# Substitutions in an antibody Fv against a DUF971 domain-containing protein

The target was a DUF971 domain-containing protein from Ignavibacteriota.

Target sequence: MNISPVKINIKDSRYLCINWDDGSESMLQLANLRKSCPCASCVAEKLNKPATYIPLLASAQLTIKDIKMVGNYAIQLVWQDEHDTGIYTFDKLKEGEY

Starting Fv, numbered sequentially along each chain: VH: QVQLQQSDAELVKPGASVKISCKASGYTSKNIILHWAKQKPEQGLEWIGYIFLEDGFTKYNEKFKGKATLTADKSSSTAYMQLNSLTSEDSAVYFCKRSTREHWGQGTTLTVSS VL: DIQMTQSPASLSVSVGETVTITCRASENIDKYLAWYQQKQGKSPQLLVYAADKLADGVPSRFSGSGSGTQYSLKINSLQSEDFGSYYCQHSYDFQFTFGGGTRLEIK

Predicted complex (target, then binder):
Amino acid sequence: MNISPVKINIKDSRYLCINWDDGSESMLQLANLRKSCPCASCVAEKLNKPATYIPLLASAQLTIKDIKMVGNYAIQLVWQDEHDTGIYTFDKLKEGEY
Amino acid sequence: QVQLQQSDAELVKPGASVKISCKASGYTSKNIILHWAKQKPEQGLEWIGYIFLEDGFTKYNEKFKGKATLTADKSSSTAYMQLNSLTSEDSAVYFCKRSTREHWGQGTTLTVSS
Amino acid sequence: DIQMTQSPASLSVSVGETVTITCRASENIDKYLAWYQQKQGKSPQLLVYAADKLADGVPSRFSGSGSGTQYSLKINSLQSEDFGSYYCQHSYDFQFTFGGGTRLEIK
């Protein structure tokens, strides 16, 4: 079953909101998306920290600069601090796995 | 299977308060938005508001501000709606719902009578 | 707030007829519109989502159409089980505003 976003927007400067082509909706916290960034560097950095580690994130690290489609399966989030290596798949976004 | 189970029907006196629950179960997503709607006998549906279970963020239809208060218990995936200062105008069936494509809760009938 | 105007409020029709119900939104809702059927004493049941997509298990005699601010539900060859109430609902900007409803009655 293949889904894709119809609309993506930022609500209350804190939520990534997605309307899907199957009529469902997702609301994801930007802080969680940044803390759970799936890129290789962020994954490696997270593995080198204790499970109780809580990162301190600056405003620019939590602010979206741009959102780009990646093929028909994901989006790329570009943050104001220029971090742009995270590729977020539609399946995981819809299931709230970030 | 995703299910929304609402609390049982309530019979209450005017001026009282009531708290109706909606438990979401059988799903894997942690991003749960629960909407509430009111339907008086033989009348249409009115949207009350929604709550985001993860952090308690709420949005209300302006008509229901002051009447309804939405809360949630993230650990039990349960949303609550408290209705205050009840009058006969509050007698209705109240529904919860996750998203457009998912089934409605079974409804909770509230009867306010003297 | 986006207002939904649904018409007609009621219809008295015979089995086999074709029925059209309309909803107008006060603002563009970009096809974030659903149609529900509700039988007396039951929860609403989804017929159409995203303006024109038929929900699973819904008979093909139901169809939705529209865009922008104007939307319609069409029921071809009405069956006896189609009598009941019908509602449109927008989900634009995560608000679930309903139309006033249409009661479909047997003539």

All structures and binding effects here were predicted by a model, and experiments might show otherwise.

## Mutant 1: VH I to R at position 33

VH I33, in CDR-H1, rested against target M27. Relative to the starting design, substituting R weakened the predicted association. The arginine could not be placed reliably, but a long, charged side chain was probably a poor partner for the nonpolar methionine. The starting Fv remained the working design.

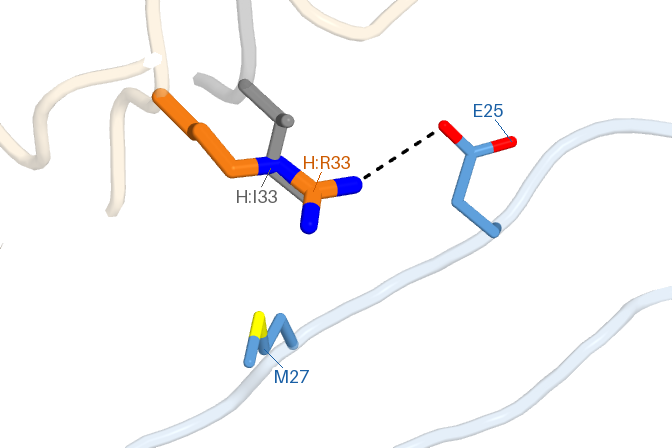
VH I to R at position 33, with the old side chain gray, the new one orange, and target E25 and M27 blue. Throughout, dashed lines are the polar contacts of just the one model drawn; the text counts only contacts that most of the models share.

## Mutant 2: VH F to Y at position 52, VL Y to Q at 92 and VL D to M at 93

VH F52 lay against target Y15 and M27, VL Y92 hydrogen-bonded to target K7, and VL D93 formed a salt bridge with target K11. Introduced together, the three substitutions compromised the predicted affinity and were dropped. No dependable structure emerged. Methionine could not have kept the salt bridge, but the loss could not be assigned to any one change.

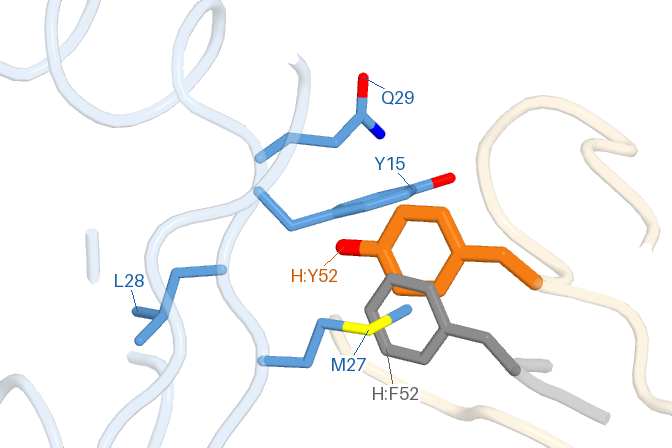
VH F to Y at position 52, with target Y15, M27, L28 and Q29.

## Mutant 3: VH N to S at position 31

VH N31, in CDR-H1, touched target G96. In the calculations, substituting S appeared to boost binding, and it entered the working design.

VH S31 hydrogen-bonded to the backbone of target M27, while neighboring VH K30 traded its bond to target Y98 for a backbone bond with target E95. VL Y49 gained contact with target G23, and VL D93 added a backbone bond to target K11. The smaller serine may have let the loop settle against the target strand.

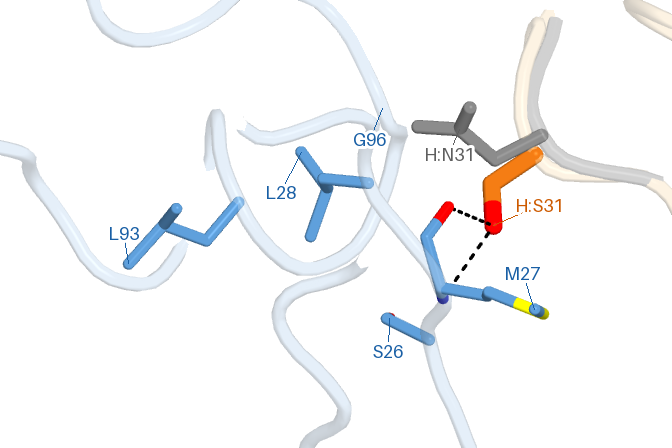
VH N to S at position 31, with target S26, M27, L28, L93 and G96.

## Mutant 4: VL F to N at position 94

VL F94, in CDR-L3, covered target C17, E25, S26 and M27. In simulations of the complex, the N mutant bound far less favorably than the working design and was discarded. Its geometry was uncertain, though a small polar amide presumably could not replace a broad ring lying across the target strands.

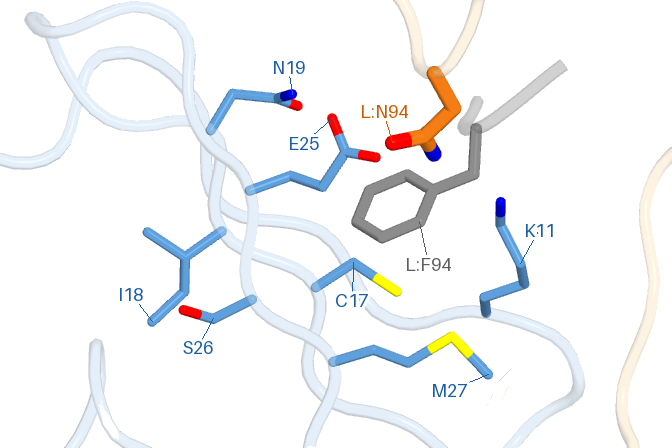
VL F to N at position 94, with target residues including C17, E25, S26 and M27.

## Mutant 5: VL F to S at position 94

The same VL phenylalanine, on the same patch, was next changed to S. The model predicted that affinity would fall should the binder carry this substitution, so F stayed. Again there was no trustworthy structure. Two polar replacements losing ground suggested a need for nonpolar bulk, without explaining why serine cost less.

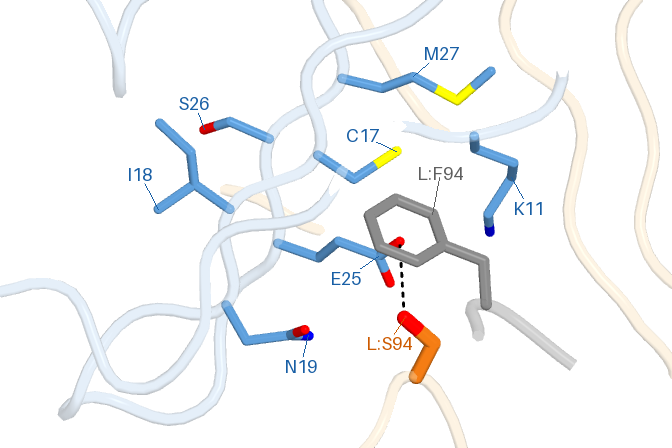
VL F to S at position 94, with target K11, C17 to N19 and E25 to M27.

## Mutant 6: VL D to Q at position 93

VL D93 held target K11 through a salt bridge and a backbone hydrogen bond. Set against the working design, the Q mutant showed inferior computed binding and was not kept. Its contacts were unresolved. Glutamine can hydrogen-bond but, like the earlier methionine, has no negative charge, which probably mattered near target K7 and K11.

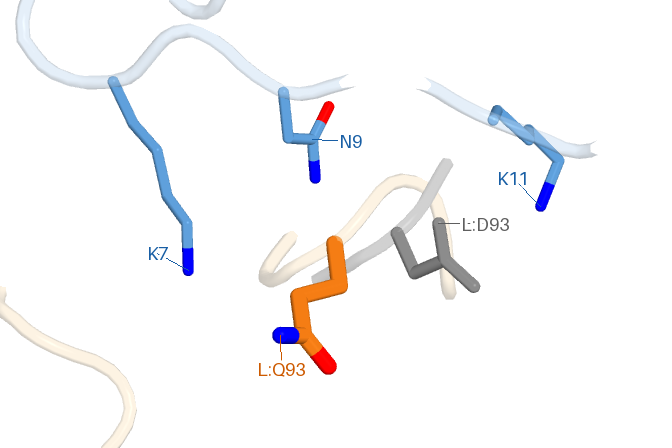
VL D to Q at position 93, with target K7, N9 and K11.

## Mutant 7: VL S to N at position 91

VL S91, in CDR-L3, only grazed target E25. Relative to the working design, substituting N greatly strengthened the predicted association, and it was carried forward.

VL N91 hydrogen-bonded to target E25 and, through its backbone, to target N19. VH R101 gained a salt bridge with target D22, and new hydrogen bonds joined VL Y32 to target W20 and VL Y92 to target K7. VH T100 lost its bond to target E25, and some VL packing disappeared. The longer amide probably reached a carboxylate that serine could not.

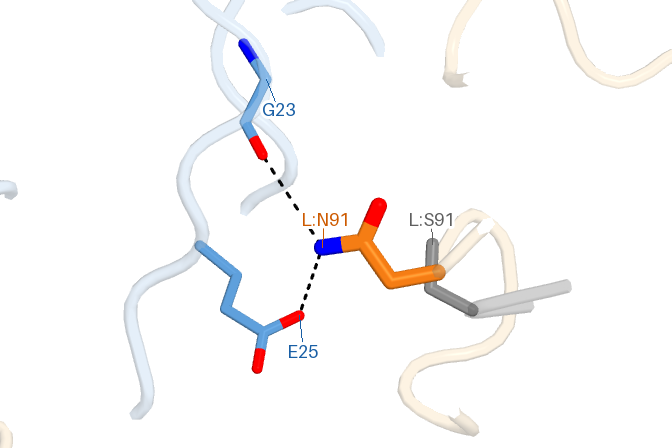
VL S to N at position 91, with target G23 and E25.

## Mutant 8: VH S to N at position 31

VH S31, bonded to the backbone of target M27, was returned to N. Introduced into the working design, this substitution lowered the predicted affinity, so S stayed. The asparagine merely brushed target M27, L28 and G96, and VH K30 lost its backbone bond with target E95. This supported the idea that a small side chain let CDR-H1 approach the target backbone.

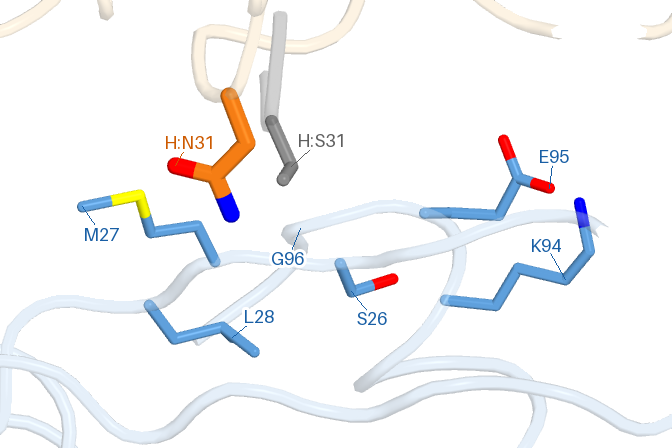
VH S to N at position 31, with target S26 to L28 and K94 to G96.

## Mutant 9: VH I to V at position 33, E to G at 54 and T to Y at 100

VH I33 contacted target M27, VH E54 hydrogen-bonded to target Q29 and N32, and VH T100 scarcely reached target G23. In the calculations, the combination appeared to compromise binding severely, and it was rejected. The complex could not be modelled with confidence. Reduced packing from valine, lost hydrogen bonds from glycine and crowding from tyrosine were all possible, but none was tested alone.

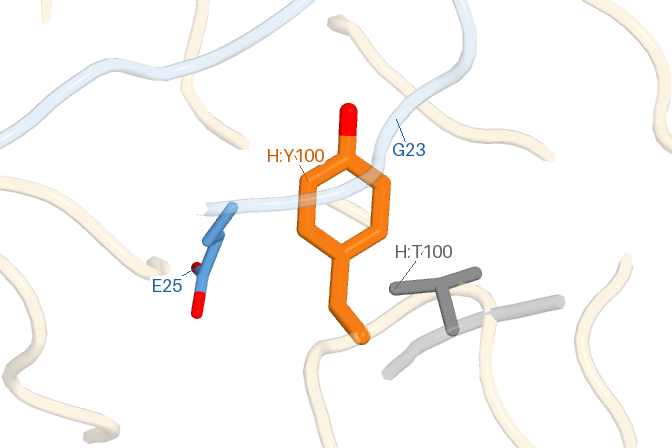
VH T to Y at position 100, with target G23 and E25.

## Mutant 10: VH F to W at position 52

VH F52, in CDR-H2, sat against target Y15 and M27. In simulations, the W mutant bound much less favorably than the working design, so F was retained. The new ring's placement was uncertain. Tryptophan may have been too large for a space that fitted phenylalanine closely.

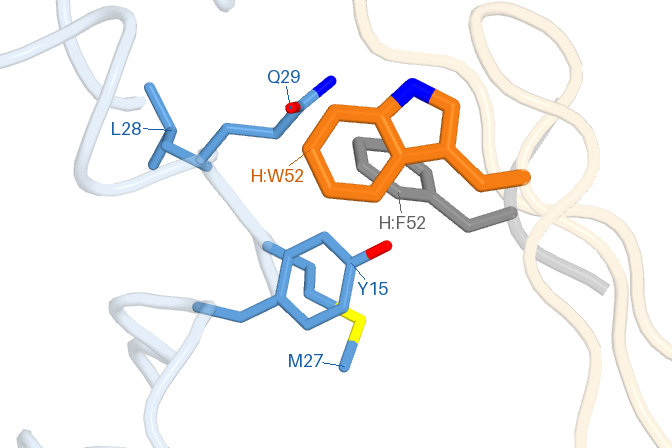
VH F to W at position 52, with target Y15, M27, L28 and Q29.

## Mutant 11: VH Y to Q at position 50, VH F to L at 52 and VL F to L at 94

All three rings touched target M27. VH F52 also met target Y15, and VL F94 now spanned target C17 to N19 and E25 to M27. Should the binder carry these substitutions, its affinity was expected to fall sharply, and they were set aside.

VH Q50 hardly reached target M27, VH L52 kept only target Y15, and VL L94 met only target K11 and C17. Several hydrogen bonds vanished, including that from VL N91 to target E25, although VL D93 regained a salt bridge with target K11 that had lapsed. Stripping the aromatic cover from the methionine was a likely cause, with each substitution's share unknown.

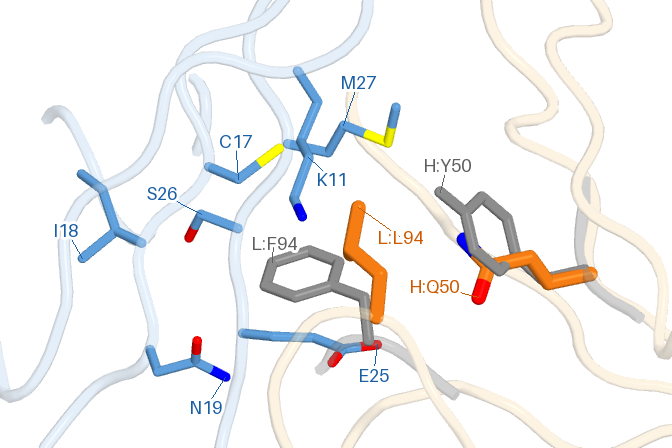
VL F to L at position 94 and VH Y to Q at position 50, with target residues including K11, C17 and M27.

## Mutant 12: VH R to K at position 101

VH R101, in CDR-H3, leaned on target D22 and formed a salt bridge with it. Compared with the working design, the K mutant's predicted binding was far inferior, so R stayed.

Lysine made only glancing contact with target D22. Backbone bonds from VH K30 to target E95 and VL Y92 to target K7 were lost, while the VL D93 salt bridge returned. Charge alone seemed insufficient, perhaps because lysine lacks arginine's reach and flat guanidinium group.

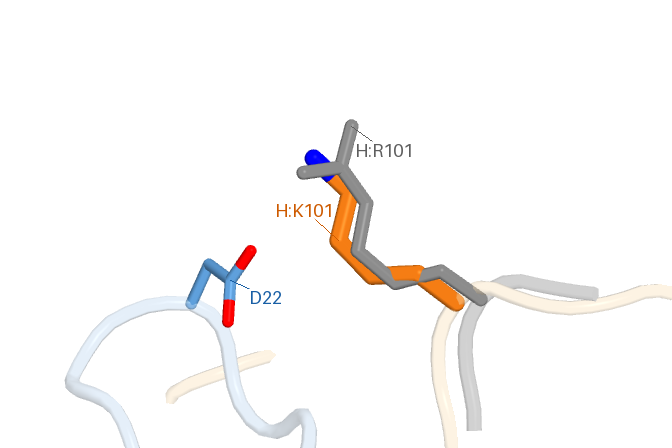
VH R to K at position 101, with target D22.

## Mutant 13: VH K to S at position 30, VH T to Q at 100 and VL Y to L at 32

VH K30 shared a backbone bond with target E95, and VH T100 skimmed target G23. VL Y32 contacted target V6, N19, W20 and G23 and bonded to the backbone of target W20 and S24. Relative to the working design, the substitutions strengthened the modelled association, and all three were kept.

VH S30 had no lasting contact, VH Q100 settled against target G23, and VL L32 retained target V6 and N19. VL A50 reached target D22, and VL D93 gained packing with target K7 and a bond to target N9. VH S29 left target E95, and VL Y92 lost its backbone bond to target K7. These mixed changes did not clearly explain the gain.

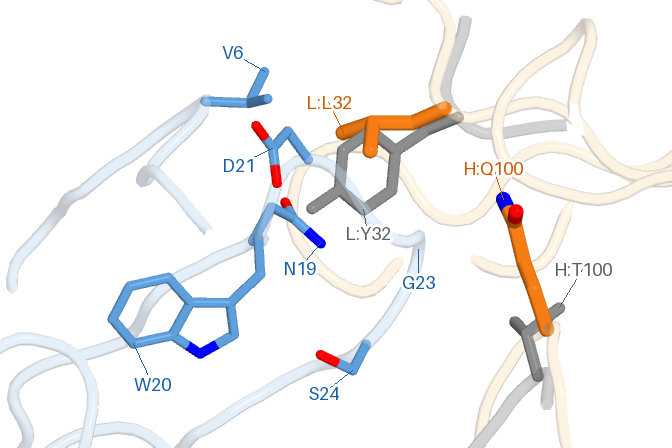
VL Y to L at position 32 and VH T to Q at position 100, with target residues including V6, N19, W20 and G23.

## Mutant 14: VH L to P at position 53, VH F to Y at 57 and VL D to N at 30

VH L53 had no persistent target contact, VH F57 lay against target D12, Y15 and M27, and VL D30 touched target V6. Introduced together, the substitutions improved the predicted affinity and joined the working design.

VH Y57 kept the ring's packing and added a hydrogen bond to target D12, while VH P53 stayed clear of the target and VL N30 still touched target V6. In CDR-H1, VH Y27 bonded to target E95, VH S29 returned to that residue, and VH S30 bonded to the backbone of target G96. VH E54 lost its bond to target Q29. The added hydroxyl plausibly helped, as might a loop stiffened by proline, but neither was isolated.

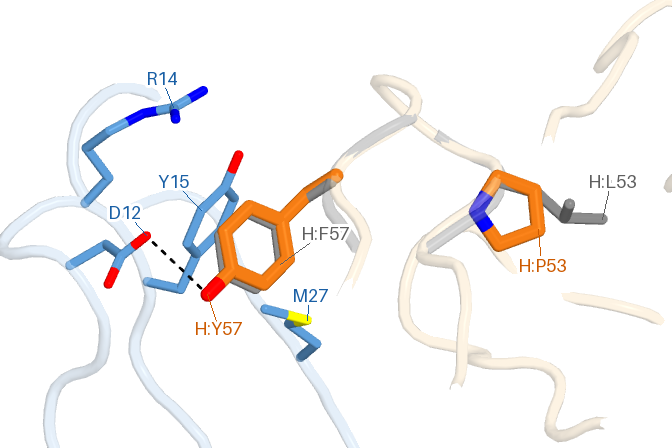
VH F to Y at position 57 and L to P at position 53, with target D12, R14, Y15 and M27.

## Mutant 15: VH I to Y at position 33

VH I33 now contacted both target E25 and M27. In the calculations, substituting Y appeared to compromise binding heavily, and I was retained.

Tyrosine kept both contacts and hydrogen-bonded to target E25, which VL F96 also reached. However, VH Y27, S29 and S30 lost their newly gained contacts with target E95 and G96. The bulky ring may have displaced CDR-H1, costing more than its local bond repaid.

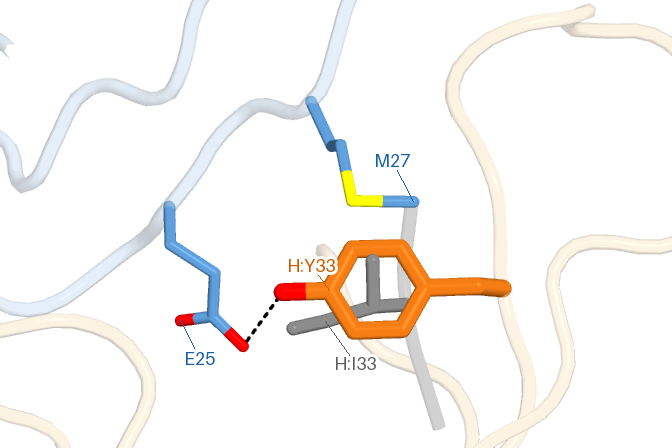
VH I to Y at position 33, with target E25 and M27.

## The final design and what the predictions favored

Mutant 14 was the best design overall, with far better predicted binding than the start. It carried the new residues S30, S31, P53, Y57 and Q100 in VH, and N30, L32 and N91 in VL.

Final sequence: VH: QVQLQQSDAELVKPGASVKISCKASGYTSSSIILHWAKQKPEQGLEWIGYIFPEDGYTKYNEKFKGKATLTADKSSSTAYMQLNSLTSEDSAVYFCKRSQREHWGQGTTLTVSS VL: DIQMTQSPASLSVSVGETVTITCRASENINKLLAWYQQKQGKSPQLLVYAADKLADGVPSRFSGSGSGTQYSLKINSLQSEDFGSYYCQHNYDFQFTFGGGTRLEIK

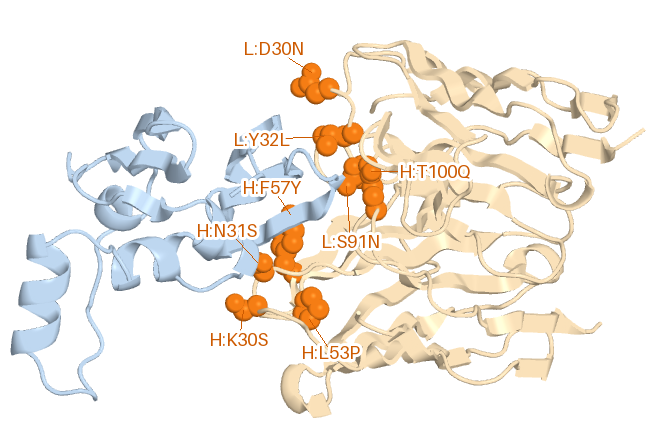
The final complex, with the target pale blue, the binder pale orange and side chains that differ from the start as orange spheres.

The predictions favored closely fitted nonpolar cover over the target strands around Y15, C17 and M27, supplied by VH I33, Y50 and F52 and VL F94. Around this core they favored polar groups of suitable reach: a small serine at VH 31 for the target backbone, an asparagine at VL 91 for target E25, and an aspartate at VL 93 near target K7 and K11. Arginine was strongly preferred to lysine at VH 101, although its salt bridge was not among the final contacts. VH Y57, VH Q100 and VL L32 suited the surrounding surface, but were supported only as parts of combinations.

The predictions argued against small polar residues at VL 94, large residues at VH 33, tryptophan at VH 52, removing the charge at VL 93, and replacing the core rings together.